Student: How does a binder cover a patch of aliphatic and aromatic side chains while also satisfying the lysines and asparagine beside it? That is the problem at this site on maltose O-acetyltransferase from Bacillaceae.

The target sequence is: MVKVYKMLLTTVGGALPKSYHPFGKILGRNFRNWCAKHIAKEVGKGINVEKGASIQPGVILKDGANVGVNCLIGPNTIIGRNVIMAPECQIYTRNKKFNKTEKRIIGYEKTKPVIIGDNCWIGARVLIMPGVKIGEGCIIAAGAVVSKSTEPYTVVAGNPAKEVKKLLDL

The starting binder, 82 residues long, is: DSEEEFRELLKRYSPREVMFILAAFASYEEDEEISLDEVVEVAAEYLGLEDKEEIKKLLELFRKEYERDEEDFISLILSAIQ

Structure prediction before any mutation:
């Protein structure tokens, strides 16, 4: 069943209006949320899966999670409460495996889940690498490539992403 | 038989019409705060259909087939939209 709901989300869900357009909630957002509930492991209340977004099996979308336009959410990703993801973010949870004997790529390494803590703001076109844990309350600047976990309440930017600022006085 | 009847019903509508009726169906299933009349009104307006009772009947048929066989329902819808 997951496969057919993934097809519905990418085909029909991709053709329906964005959530903020006229009738976008009724015709777009609600349909995409309905699909996501049949694909994800868990879906909280008040979520939004925007036009063109891709959700994979094992994903958890906590209350208020907002997955932006054309975002790609890899398998087993956890998106915390009230996380805002801007358009075209990509979260990867698997690396392809290099076989030294065959001297080529064969298969995948074990899935390394990504966890995005509550109340994070993820800027447009951010890439998040397998196994990364984003602390709660973080801001990830647009275009960042996040290859290492972040401390809570931190602004990170760049490629590779590095701390730019702490958001709390302590 | 009932599968064949649903398949024949879907042939009477365009892919776009099937898509928006599906969207209306899913919206009513998903959102507890939306009334049947509201989702029918939005679907009718978007499709340019004057007969709201026809839309209500379509939604009931979608629900009946969905409850009968979810996988079959989705497969038939995907086929009709292609």
């Amino acid at each position: 069943m997951v496969k057919v709901y993934k097809m519905l989300l990418t085909t029909v869900g991709g053709a329906l209006p964005k959530s903020y357009h006229p009738f976008g909630k009724i015709l777009g957002r609600n349909f995409r949320n309905w699909c996501a509930k049949h694909i994800a492991k868990e879906v909280g209340k008040g979520i939004n899966v925007e036009k063109g977004a891709s959700i994979q099996p094992g994903v958890i979308l906590k209350d208020g999670a907002n997955v932006g336009v054309n975002c790609l959410i890899g398998p087993n990703t956890i998106i915390g409460r009230n996380v805002i993801m801007a358009p075209e973010c990509q979260i990867y949870t698997r690396n392809k495996k290099f076989n030294k004997t065959e001297k080529r790529i064969i298969g995948y390494e074990k899935t390394k889940p990504v966890i995005i803590g509550d109340n994070c703001w993820i800027g447009a076109r951010v890439l998040i690498m397998p196994g990364v844990k984003i602390g709660e309350g973080c801001i990830i600047a647009a275009g960042a490539v996040v290859s290492k976990s972040t401390e809570p309440y931190t602004v990170v930017a760049g490629n590779p992403a590095k701390e730019v600022k702490k958001l709390l006085d302590l | 038989d009932s599968e064949e009847e649903f398949r024949e019903l879907l042939k009477r509508y365009s892919p776009r019409e099937v898509m928006f009726i599906l969207a209306a169906f899913a919206s009513y299933e998903e959102d507890e705060e939306i009334s049947l009349d509201e989702v029918v009104e939005v679907a009718a307006e978007y499709l340019g259909l004057e007969d709201k009772e026809e839309i209500k009947k379509l939604l009931e048929l979608f629900r009946k087939e969905y409850e009968r066989d979810e996988e079959d329902f989705i497969s038939l819808i995907l086929s009709a939209i292609q």

Tutor: Every structure and outcome here is computed, with no experimental check. Each mutant is compared with the parent sequence, the best design so far.

Student: Binder Ala23 touches target Leu16 and Leu27, binder Asp31 pairs with target Lys25 and Asn30, and binder Tyr46 covers target Phe23 and Leu27. How does the mutant with Ala23 to Trp, Asp31 to Tyr and Tyr46 to Asp rank?

Tutor: Far below the parent in predicted binding. The tryptophan reaches target Val12 and Phe31, the new tyrosine finds no steady partner, and the new aspartate lies by target Pro17 and Lys18. Added bulk may shift the binder while useful contacts disappear.

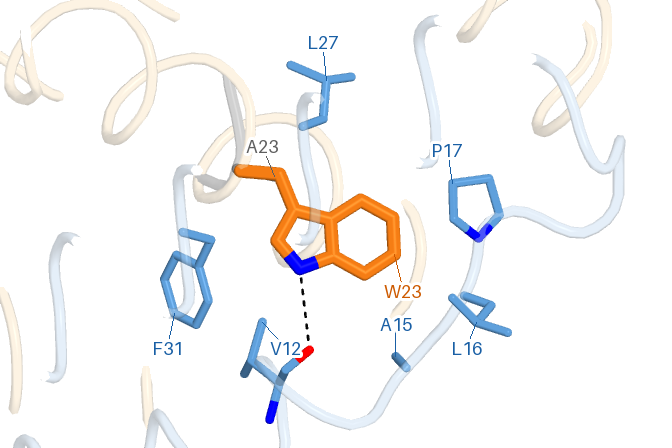
Ala23 to Trp, old side chain gray and new orange, with target residues including Val12, Leu16 and Phe31 in blue. Each close-up shows one of several predicted models, with close polar atoms joined by dashes; the text counts only contacts that most of the models share.

Student: Binder Glu30 forms a salt bridge with target Lys37, and binder Ile74 meets target Val4, Tyr5 and Leu8. Do Glu30 to Phe, Ile74 to Ala and Ala23 to Gly compromise binding?

Tutor: Yes, predicted binding suffers. The phenylalanine rests on target Trp34 but cannot form the salt bridge, and both smaller residues only graze the target. Either loss could matter.

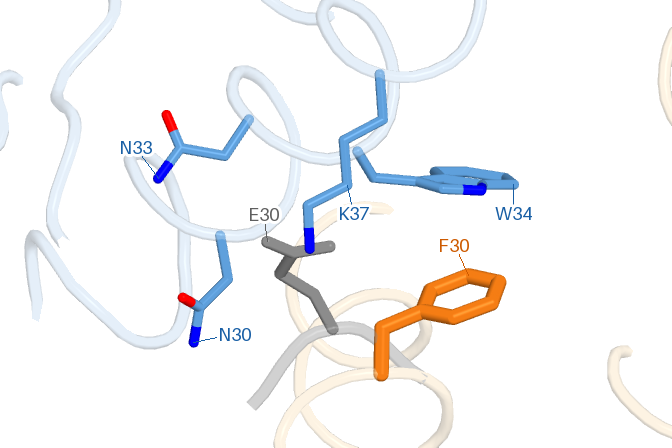
Glu30 to Phe, with target Asn30, Asn33, Trp34 and Lys37.

Student: Binder Ala26 faces target Phe31 and Trp34. Which binds more tightly, the parent or the mutant with Ala26 to Val, Glu30 to Asp and Ile74 to Leu?

Tutor: The mutant is predicted to, and it becomes the parent sequence. The valine and leucine keep their predecessors' partners, and the aspartate still pairs with target Lys37. Valine may fill the space against the aromatic rings better, though no substitution can take sole credit.

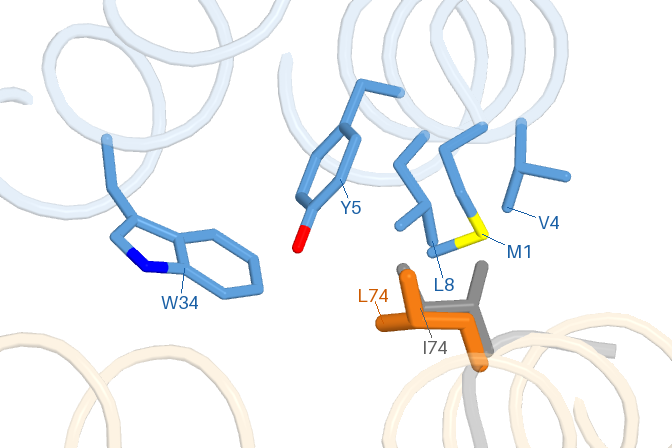
Ile74 to Leu, with target Val4, Tyr5 and Leu8.

Student: Binder Leu22 touches target Phe31, while binder Ser27 hydrogen-bonds to target Asn30 and the backbone of target Ile26. Do Leu22 to His, Ser27 to Gly and Asp31 to Asn strengthen or weaken the complex?

Tutor: They greatly weaken the modelled complex, leaving no reliable placement to inspect. Giving up a nonpolar contact, a hydroxyl and a charge together is a plausible cause.

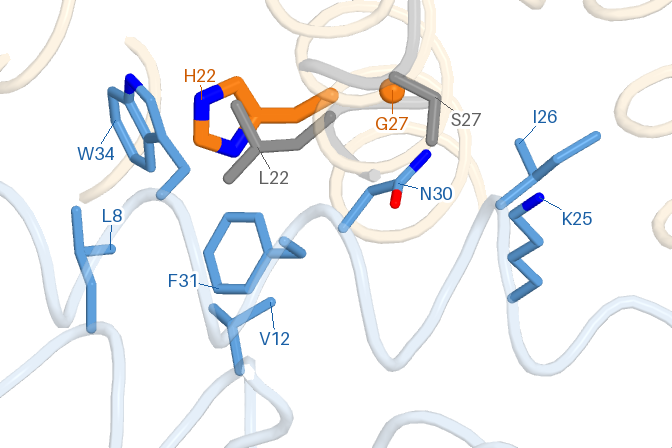
Ser27 to Gly and Leu22 to His, with target Ile26, Asn30 and Phe31.

Student: Binder Glu71 touches target Met1. Does Glu71 to Pro, with Leu22 to Ala and Asp31 to Asn, improve recognition?

Tutor: No, predicted recognition is much worse. The alanine hardly reaches target Phe31, and the asparagine loses the salt bridge to target Lys25. Both losses may contribute, and proline, although it keeps the methionine contact, could disturb its helix.

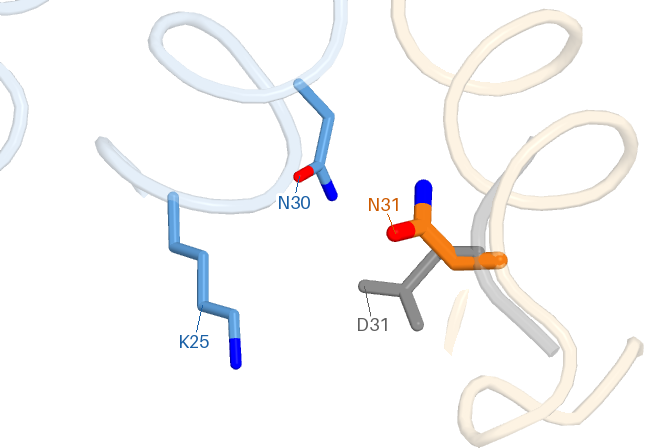
Asp31 to Asn, with target Lys25 and Asn30.

Student: Binder Phe20 lies against target Leu16 and Pro17, and binder Glu38 against target Ile26. Where do Phe20 to Leu, Ala23 to Phe and Glu38 to Trp place the mutant?

Tutor: Far below the parent, by prediction. The leucine has no steady contact. Both new rings find nonpolar partners, yet binder Ser27 and Ile34 lose target Ile26. As with tryptophan, a large residue at position 23 may pry its neighbors away.

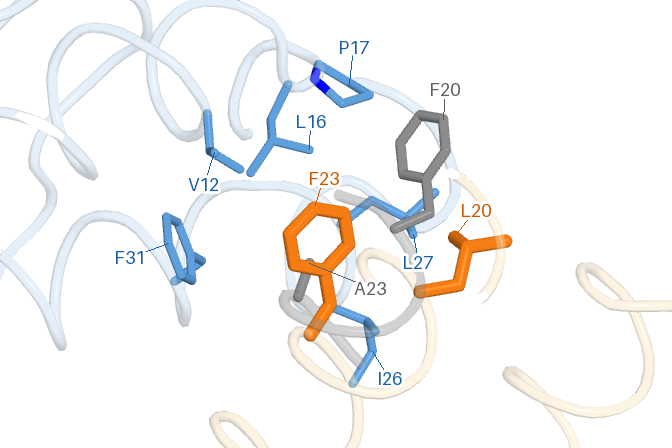
Ala23 to Phe and Phe20 to Leu, with target Leu16, Pro17, Leu27 and Phe31.

Student: Binder Met19 contacts target Val12, and binder Glu45 target Phe23. Do Met19 to Phe, Leu22 to Arg and Glu45 to Trp compromise binding?

Tutor: Yes, severely in the prediction, and the binding arrangement becomes uncertain. Arginine may be costly in leucine's nonpolar setting, but the added rings could also crowd the interface.

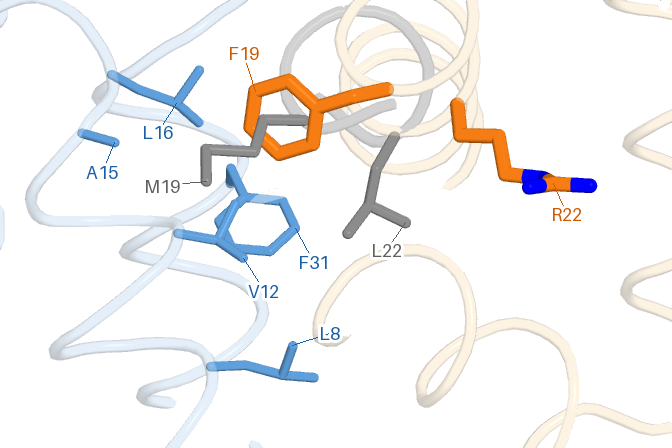
Met19 to Phe and Leu22 to Arg, with target Val12 and Phe31.

Student: Binder Leu9, in the first helix, has no steady target contact. Which binds more tightly, the parent or the mutant with Leu9 to Glu, Ala23 to Gly and Glu38 to Arg?

Tutor: Neither; their computed binding looks equivalent, so the parent stays. The glutamate finds no partner, while the glycine and arginine only brush the target. Glycine seems tolerable here, suggesting that its earlier companions at positions 30 and 74 caused that mutant's loss.

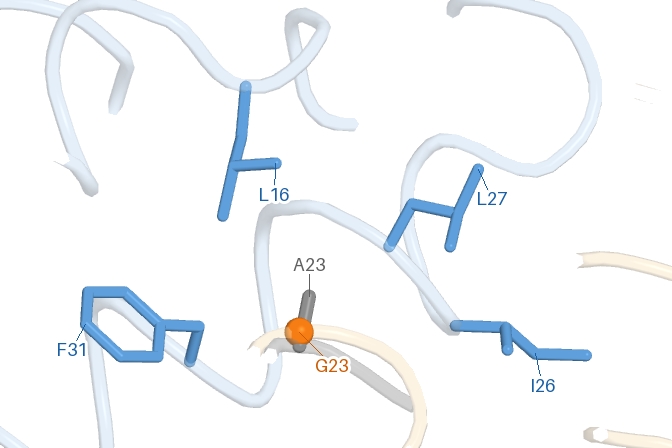
Ala23 to Gly, with target Leu16, Ile26, Leu27 and Phe31.

Student: Binder Ile34, in a loop, leans on target Ile26. Do Val26 to Ala, Ser27 to Asp and Ile34 to Asp strengthen or weaken the complex?

Tutor: They weaken the predicted complex sharply, and no trustworthy arrangement emerges. The starting design accommodates alanine, so suspicion falls on the two carboxylates, which would be costly to bury against the target's isoleucine.

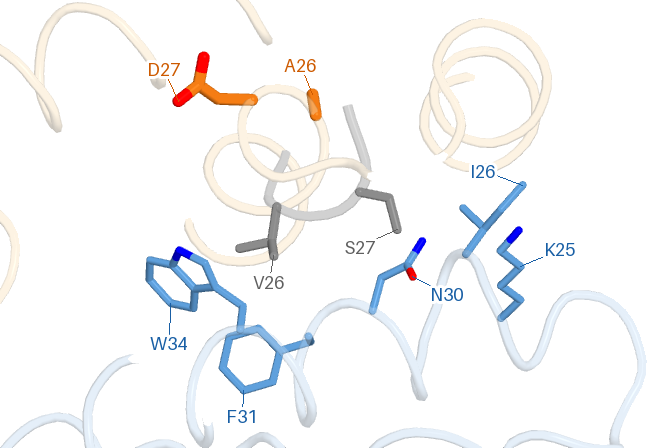
Ser27 to Asp and Val26 to Ala, superimposed on the parent's pose, with target Ile26, Asn30, Phe31 and Trp34.

Student: Binder Glu70 touches target Met1 and hydrogen-bonds to target Tyr5. Does Glu70 to Trp, with Phe20 to Val and Leu22 to Met, improve recognition?

Tutor: No, predicted recognition is about the same, and the parent is kept. The tryptophan covers the same two residues, the valine meets target Leu27, and the methionine spans target Phe31 and Trp34. New nonpolar contacts probably offset those surrendered.

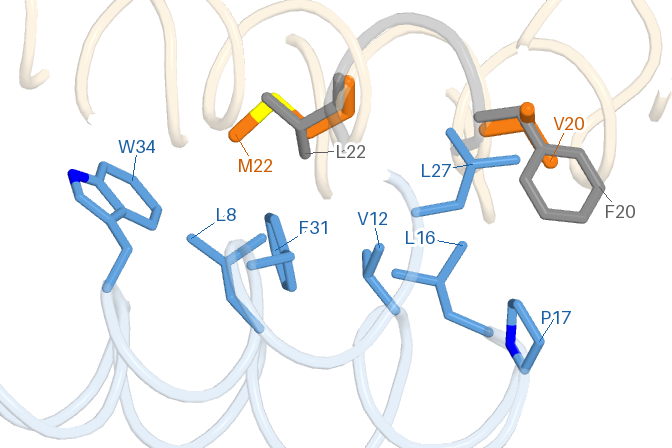
Leu22 to Met and Phe20 to Val, with target Leu27, Phe31 and Trp34.

Student: Binder Ile81 just skims target Thr11 and Val12. How does the mutant with Ile81 to His, Met19 to Asn and Ile34 to Phe rank?

Tutor: Far below the parent in modelled binding. The asparagine and histidine both meet target Val12, a likely polarity mismatch. The phenylalanine contacts target Lys25 and Ile26, perhaps explaining why binder Asp31 loses its salt bridge.

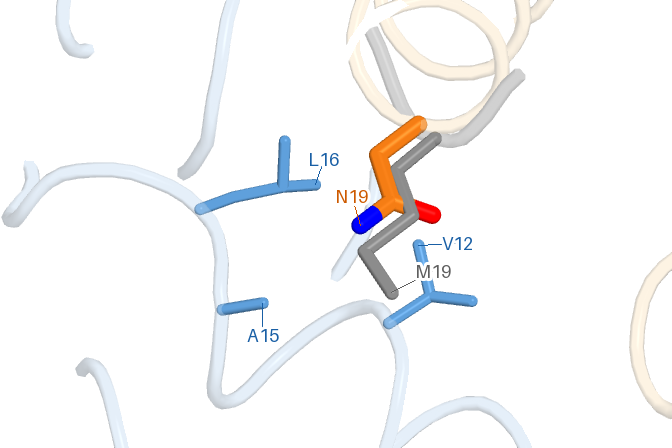
Met19 to Asn, with target Val12, Ala15 and Leu16.

Student: Binder Asp30 and Asp31 pair with target Lys37 and Lys25, respectively. Do Phe20 to Gln, Asp30 to Gln and Asp31 to Arg compromise binding?

Tutor: Yes, expected binding falls steeply. Both salt bridges vanish, the arginine brings positive charge near target Lys25, and binder Gln20 scarcely reaches target Leu27. Repulsion probably compounds the lost packing and pairing.

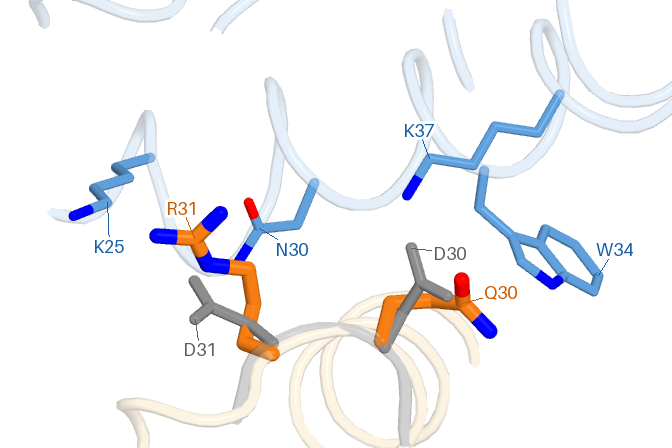
Asp31 to Arg and Asp30 to Gln, with target Lys25, Asn30, Trp34 and Lys37.

Student: Binder Val42 touches target Phe23, Ile26 and Leu27, binder Tyr66 touches target Trp34, and binder Ser75 has no steady partner. With Val42 to Ala, Tyr66 to Gln and Ser75 to Tyr, does mutant or parent bind more tightly?

Tutor: The mutant, by prediction, so it becomes the parent sequence. The alanine keeps target Phe23 and Leu27, the glutamine makes no steady contact, and the new tyrosine reaches target Val4. Binder Ala23, Glu41 and Tyr46 gain target Phe31, Phe23 and Pro17, respectively. The helices may settle closer, but the three contributions cannot be separated.

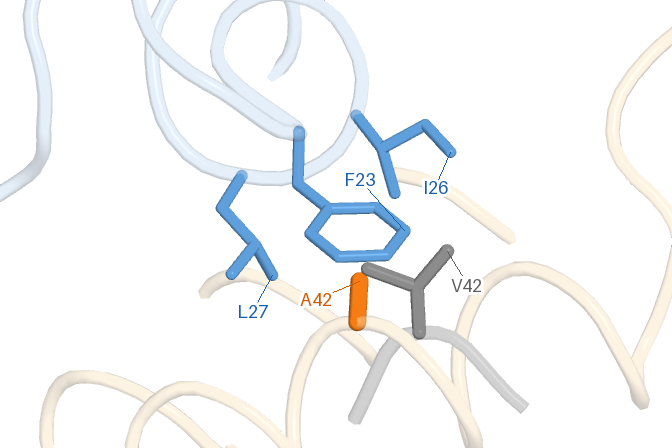
Val42 to Ala, with target Phe23, Ile26 and Leu27.

Student: In the binder's fifth helix, Leu74 meets target Val4 and Tyr5, and binder Leu78 meets target Val4, Met7 and Leu8. Do Leu74 to Arg, Leu78 to Phe and Ile81 to Lys strengthen or weaken the complex?

Tutor: They weaken the computed complex greatly, leaving the binder's position unresolved. Two positive charges and a bulkier ring probably suit this nonpolar face of the target poorly.

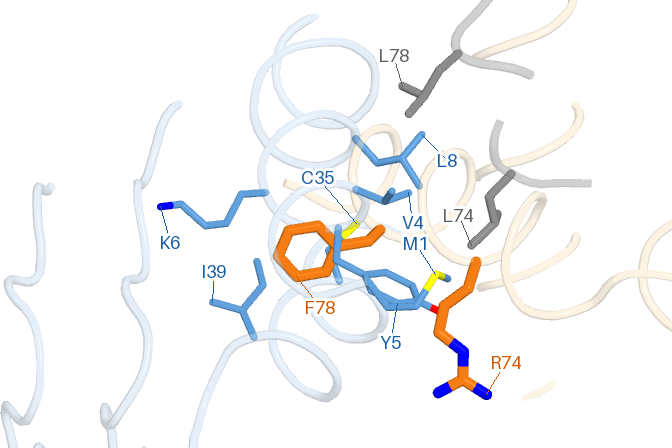
Leu74 to Arg and Leu78 to Phe, superimposed on the parent's pose, with target Val4, Tyr5 and Leu8.

Student: Binder Ala24 lightly touches target Leu27. Does Ala24 to Arg, with Asp30 to Trp and Ala42 to Asp, improve recognition?

Tutor: No, predicted recognition is far worse, with no dependable contacts to read. Likely causes are the removal of target Lys37's acidic partner and the placing of charges near target Phe23 and Leu27.

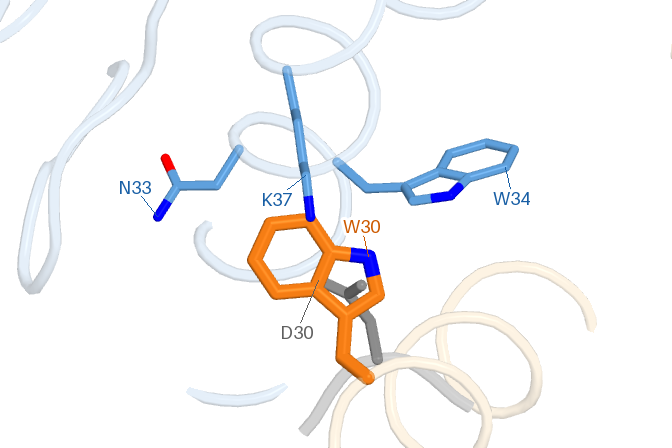
Asp30 to Trp, with target Asn33, Trp34 and Lys37.

Student: Which design is best overall?

Tutor: The one carrying Ala26 to Val, Glu30 to Asp, Val42 to Ala, Tyr66 to Gln, Ile74 to Leu and Ser75 to Tyr. It is predicted to bind better than the start, with a confidently modelled interface.

Its sequence is: DSEEEFRELLKRYSPREVMFILAAFVSYEDDEEISLDEVVEAAAEYLGLEDKEEIKKLLELFRKEQERDEEDFLYLILSAIQ

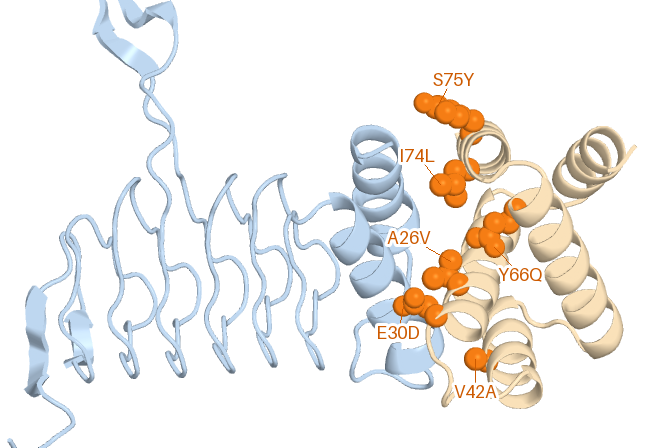
The final complex, target pale blue and binder pale orange, with side chains that differ from the start as orange spheres.

Student: What does this target want from a binder?

Tutor: The substitutions come in groups, so each preference is an inference. Along the binder's second helix, the predictions favor nonpolar residues at 19, 20, 22 and 26 and a small one at 23, covering target Val12, Leu16, Leu27, Phe31 and Trp34. They favor hydrogen bonding from binder Ser27, and acids at binder 30 and 31 facing target Lys37 and Lys25. Binder Ile34, Ala42 and Tyr46 cover the patch around target Phe23 and Ile26, while binder Leu74, Tyr75 and Leu78 cover the target's first helix.

The predictions disfavor large rings at binder 23, polar or charged replacements within the nonpolar contacts, and removing or reversing the charges that face the two lysines.